The starting design was a nanobody of 119 residues, modelled against a FimD/PapC C-terminal domain-containing protein from Vitreoscilla massiliensis. All structures and binding outcomes described here were computed, and none was measured in an assay.

Target sequence: MAPYSGAAVKVKFETKRGYPVLISLAPEVSLPLGAEVLDENNEVVGMVGQGNQLYVRVSKVQGVLRIANAACKIVYDISDVSEQDQLIRLRGVCRNEEA

Starting nanobody: QVQLVESGGGLVQAGGSLRLSCTASGRISGIIILAWFRQAPGKEREFLATVVPEDDSTYYMDSVKGRFTISRDKGKNTVYLQMDSLKPEDTAVYYCTALDLSDGFRLYWGQGTQVTVSS

Residues are numbered sequentially along each chain, without an antibody numbering scheme. The nanobody's CDR1 lay against target M47 and Y55, while CDR2 covered the target loop at P32 and L33 and hydrogen-bonded to target Q50. CDR3 rested on target strands and made backbone hydrogen bonds to target R57. The framework also took part, with binder F37 and F47 packing against the target and binder R45 forming a salt bridge with target E36.

Each design added nanobody substitutions to the best design so far and was compared with it.

## Design 1: L99V

Binder L99, in CDR3, packed against target M47 and Y55. Shortening it to valine was predicted to be damaging. No reliable pose emerged, possibly because valine cannot reach as far across this hydrophobic surface.

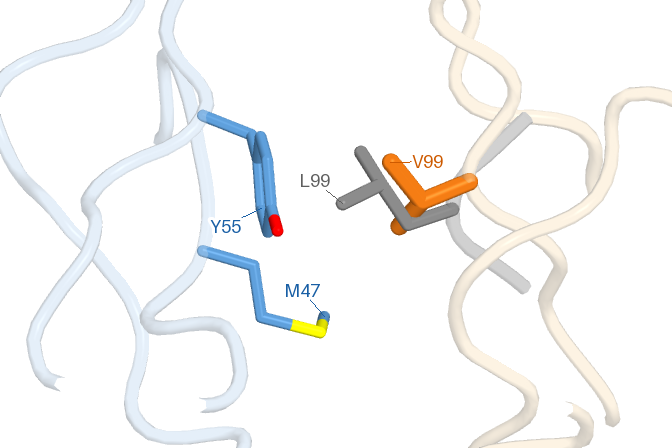
L99V beside target M47 and Y55, with the old side chain gray, the new one orange and target residues blue. The close-ups each come from a single predicted structure, whose polar contacts are dashed; the discussion ignores those that don't recur across predictions.

## Design 2: F105K

The ring of binder F105, in CDR3, lay against target P20, V21, L22, Y55, V56 and L87. Lysine brought a large predicted loss and left the pose uncertain. A flexible, charged chain is probably a poor replacement for a ring in such nonpolar surroundings.

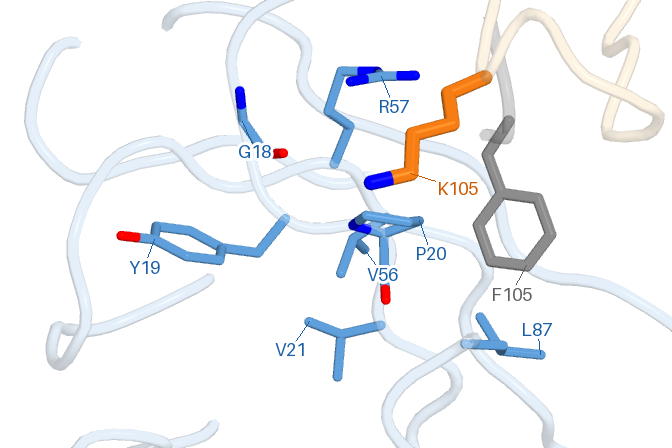
F105K laid onto the earlier pose, near target P20, V21, V56, R57 and L87.

## Design 3: T50Q

In CDR2, binder T50 hydrogen-bonded to the backbone of target L33 and packed against that residue and target G34. The change to glutamine was a predicted loss. The complex could not be modelled with confidence, and the longer side chain may not fit so close to the target backbone.

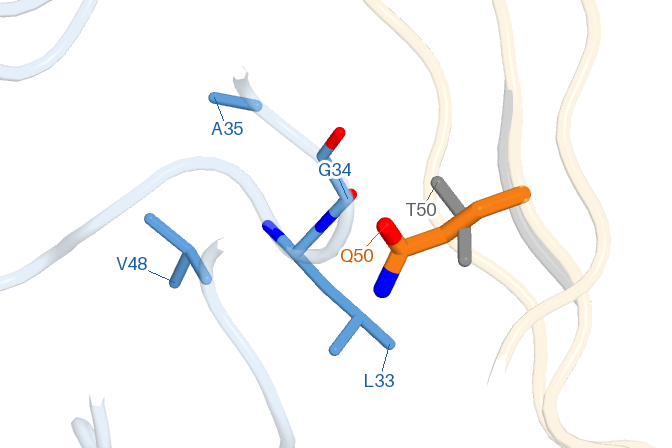
T50Q laid onto the earlier pose, near target L33, G34, A35 and V48.

## Design 4: S57T

Binder S57, also in CDR2, formed a hydrogen bond with target Q50. Threonine was predicted to be highly advantageous, and this became the best design so far. The same bond remained, so the contacts do not explain the gain, although the added methyl group may help orient the hydroxyl.

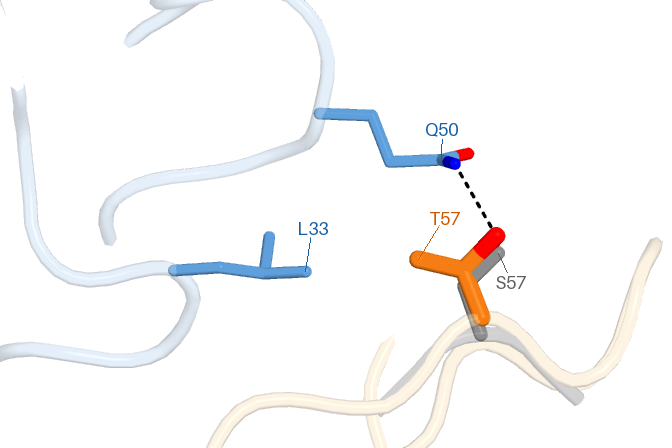
S57T beside target L33 and Q50.

## Design 5: I32L

Binder I32, in CDR1, rested on target Y55. Its isomer leucine was predicted to be damaging. Leucine still touched the tyrosine, but binder L101 in CDR3 no longer did, suggesting that the shifted branch disturbed neighbouring packing.

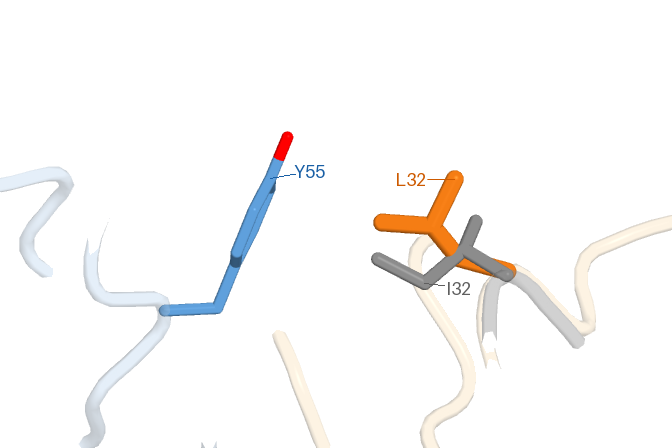
I32L beside target Y55.

## Design 6: V52L

Binder V52, in CDR2, packed against target L33 and Q50. A large predicted loss followed its replacement by leucine. No dependable pose was found, perhaps because the site has no room for another carbon.

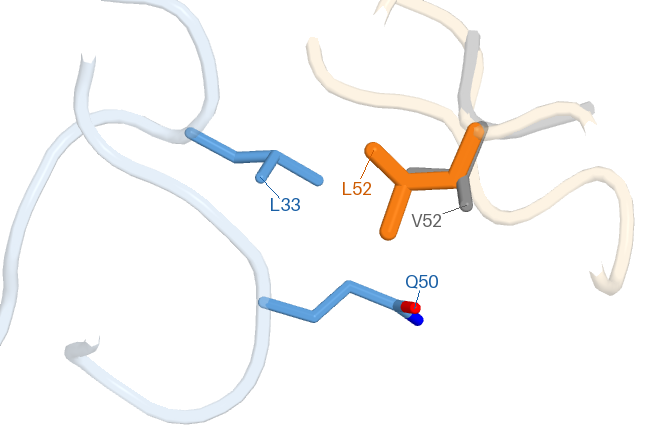
V52L laid onto the earlier pose, near target L33 and Q50.

## Design 7: I32L/E54K

This design combined the substitution at binder I32, which touched target Y55, with a charge reversal at binder E54, a CDR2 residue without a steady target contact. The pair gave a predicted gain, and both were carried forward.

Binder L32 packed against target Y55, while binder K54 found no lasting partner. Since I32L alone had been a predicted loss, E54K appears to have made the difference, though it may need the leucine to do so. The contacts offer no explanation, but a longer-range electrostatic effect is possible.

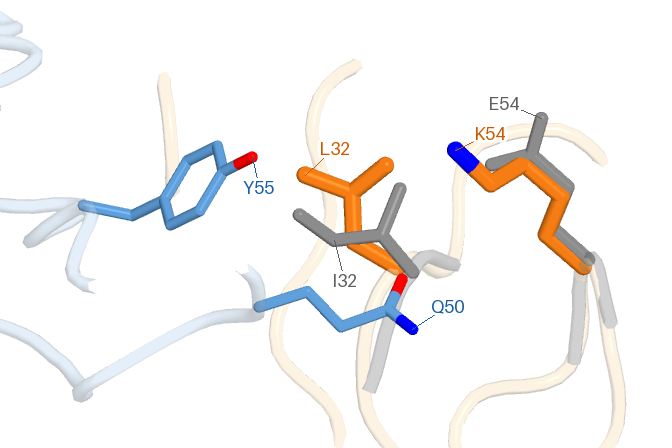
I32L/E54K with target Q50 and Y55.

## Design 8: V52H

Binder V52, against target L33 and Q50, was next changed to histidine. This was predicted to be severely damaging and gave no trustworthy pose. Histidine and leucine differ in polarity but are both larger than valine, making crowding the likely common cause.

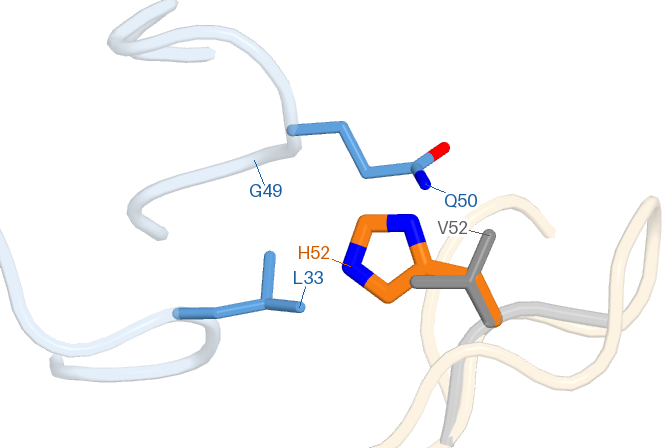
V52H laid onto the earlier pose, near target L33, G49 and Q50.

## Design 9: A35L

Binder A35, in CDR1, only grazed target M47. With leucine there, the predicted loss was large and the pose unresolved. A light contact need not mean spare room, and the larger side chain may have crowded the methionine or nearby binder residues.

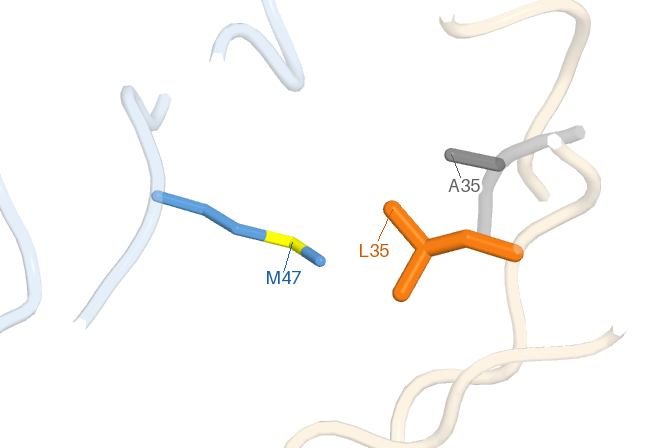
A35L beside target M47.

## Design 10: L32F

Binder L32, in CDR1, lay against target Y55. Phenylalanine was predicted to be very damaging. The ring still met the tyrosine, and binder framework residue M61 gained contact with target P32, but binder D103 lost its backbone hydrogen bond to target R57. The extra bulk probably shifted the nanobody at the expense of CDR3.

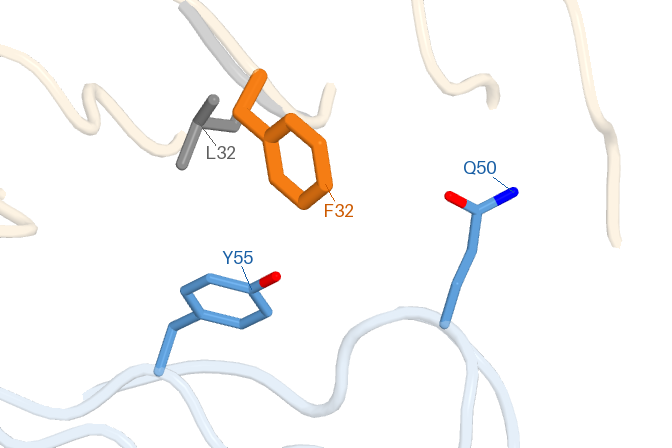
L32F near target Q50 and Y55, with the old binder laid onto the new pose.

## Design 11: F105T

Binder F105, then packed against target P20, V21, Y55, V56 and L87, was replaced by threonine. The result was a large predicted loss, with no convincing pose. As both an uncharged residue and lysine fared badly here, removal of the broad hydrophobic ring was probably the main cost.

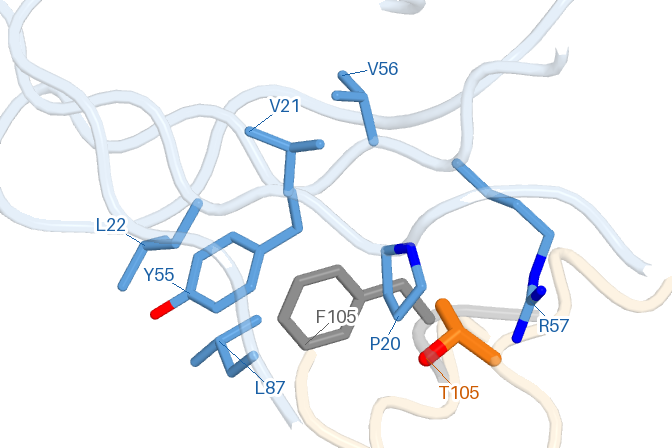
F105T laid onto the earlier pose, near target P20, V21, L22, Y55, V56 and L87.

## Design 12: L99R

Arginine was placed at binder L99, which contacted target M47 and Y55. It was predicted to be highly damaging, and the placement of the nanobody became uncertain. Together with the valine result, this suggests that the site needs both leucine's reach and its nonpolar character.

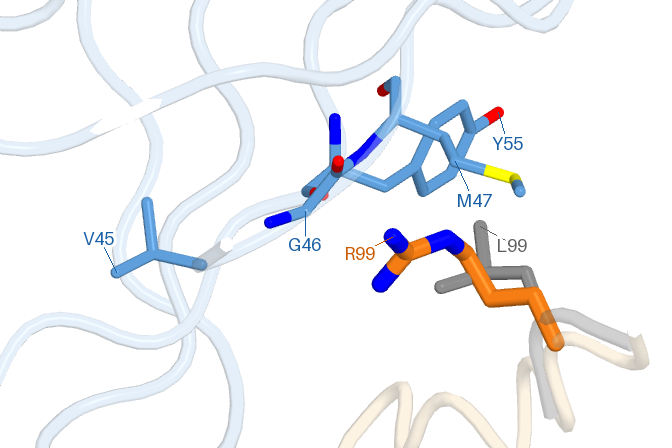
L99R laid onto the earlier pose, near target V45, G46, M47 and Y55.

## Design 13: T50Y/L107S

Binder T50 hydrogen-bonded to the target L33 backbone and touched target G34, while binder L107, in CDR3, covered target G46 and M47. Changing both produced a large predicted loss and no reliable pose. Tyrosine may have been too bulky, as suspected for glutamine, and serine may have given up useful packing, but their effects cannot be separated.

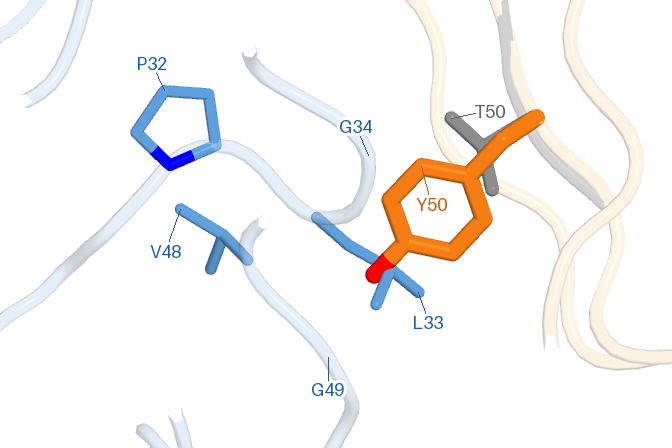
T50Y laid onto the earlier pose, near target P32, L33, G34, V48 and G49.

## Design 14: D55Q/Y59W

In CDR2, binder D55 hydrogen-bonded to target Q50, and binder Y59 lay on target P32 and L33. The double substitution was predicted to be strongly damaging. Tryptophan kept the tyrosine's contacts, but the new glutamine merely brushed target Q50, and binder T57 lost its hydrogen bond to that residue too. Disruption of this polar network is a plausible cause, although neither substitution was tested alone.

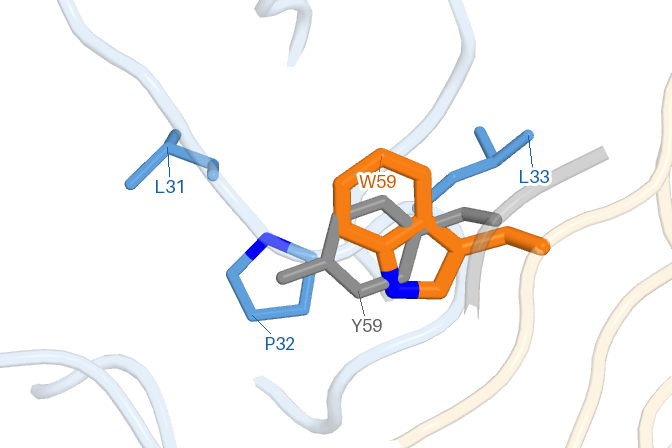
Y59W beside target L31, P32 and L33.

## Design 15: L101S

By this stage binder L101, in CDR3, had no consistent contact with the target. Serine was predicted to be advantageous and was kept. It made no steady contact itself, but binder I33 now reached target Y55 and binder L107 reached target V44. Removing an unengaged leucine may have let the loops settle more closely.

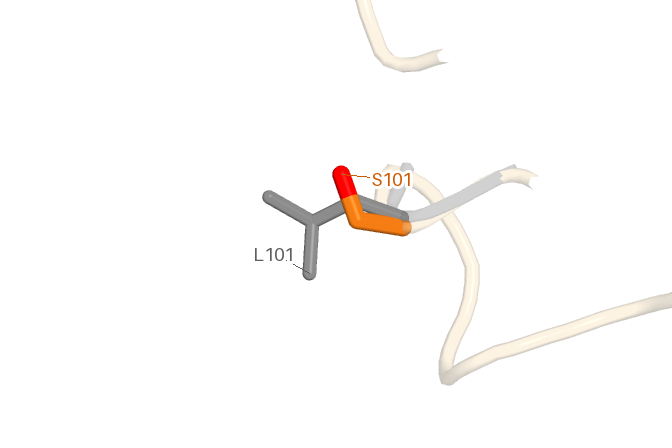
L101S, with no target residue close enough to be drawn.

## Design 16: Y59F

Binder Y59, in CDR2, packed against target P32 and L33. Phenylalanine was predicted to be tolerated but offered no clear gain, so tyrosine stayed. The same contacts persisted, implying that the hydroxyl contributed little.

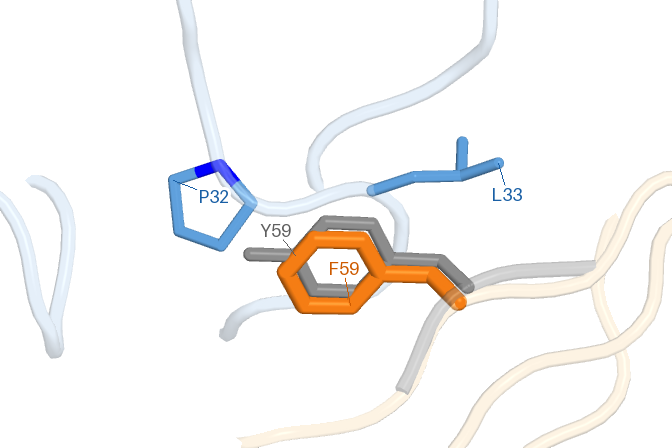
Y59F beside target P32 and L33.

## Design 17: R106A

Binder R106, in CDR3, sat close to the like charge of target R57. Alanine left predicted binding about the same and was not adopted. It made no steady target contact, and the apparent repulsion it removed may have been weak from the outset.

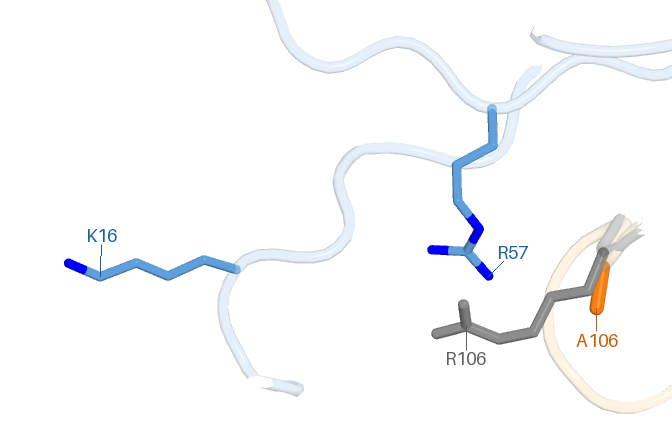
R106A with target K16 and R57.

## The final design

The best overall was design 15, carrying I32L/E54K/S57T/L101S. It had a confidently modelled interface and a large predicted gain over the start.

Final nanobody: QVQLVESGGGLVQAGGSLRLSCTASGRISGILILAWFRQAPGKEREFLATVVPKDDTTYYMDSVKGRFTISRDKGKNTVYLQMDSLKPEDTAVYYCTALDSSDGFRLYWGQGTQVTVSS

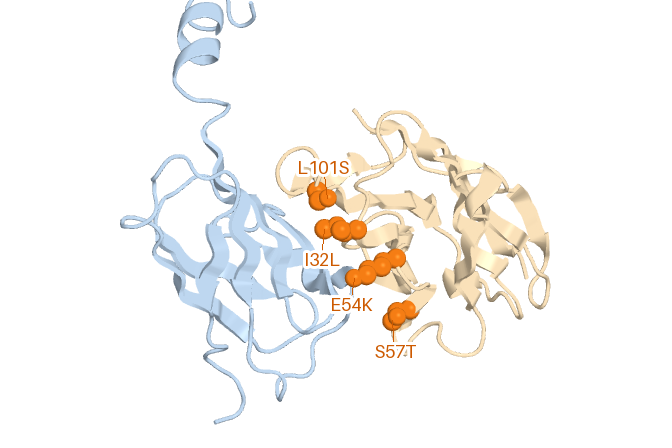
The final complex, with the target pale blue, the binder pale orange and the side chains that differ from the start as orange spheres.

## What this target favors

The predictions favor closely fitted hydrophobic side chains on the target's strands: phenylalanine at binder 105 against the patch around target P20, V56 and L87, and leucine at binder 99 against target M47 and Y55. Binder 32 suits an aliphatic residue, with leucine favored only when introduced alongside E54K. The framework contacts, including the salt bridge to target E36, persisted in the final design but were never varied.

Along target P32 to G34, the predictions favor compact threonine at binder 50, valine at binder 52, and tyrosine or phenylalanine at binder 59. They also favor keeping hydrogen bonds from binder D55 and T57 to target Q50, and from the CDR3 backbone to target R57.

The changes to avoid, by these predictions, are added bulk at binder 32, 35, 50 and 52, and smaller or charged residues at binder 99 and 105. The predicted gains came instead from a conservative substitution that kept a hydrogen bond and from designs that altered positions without steady target contact.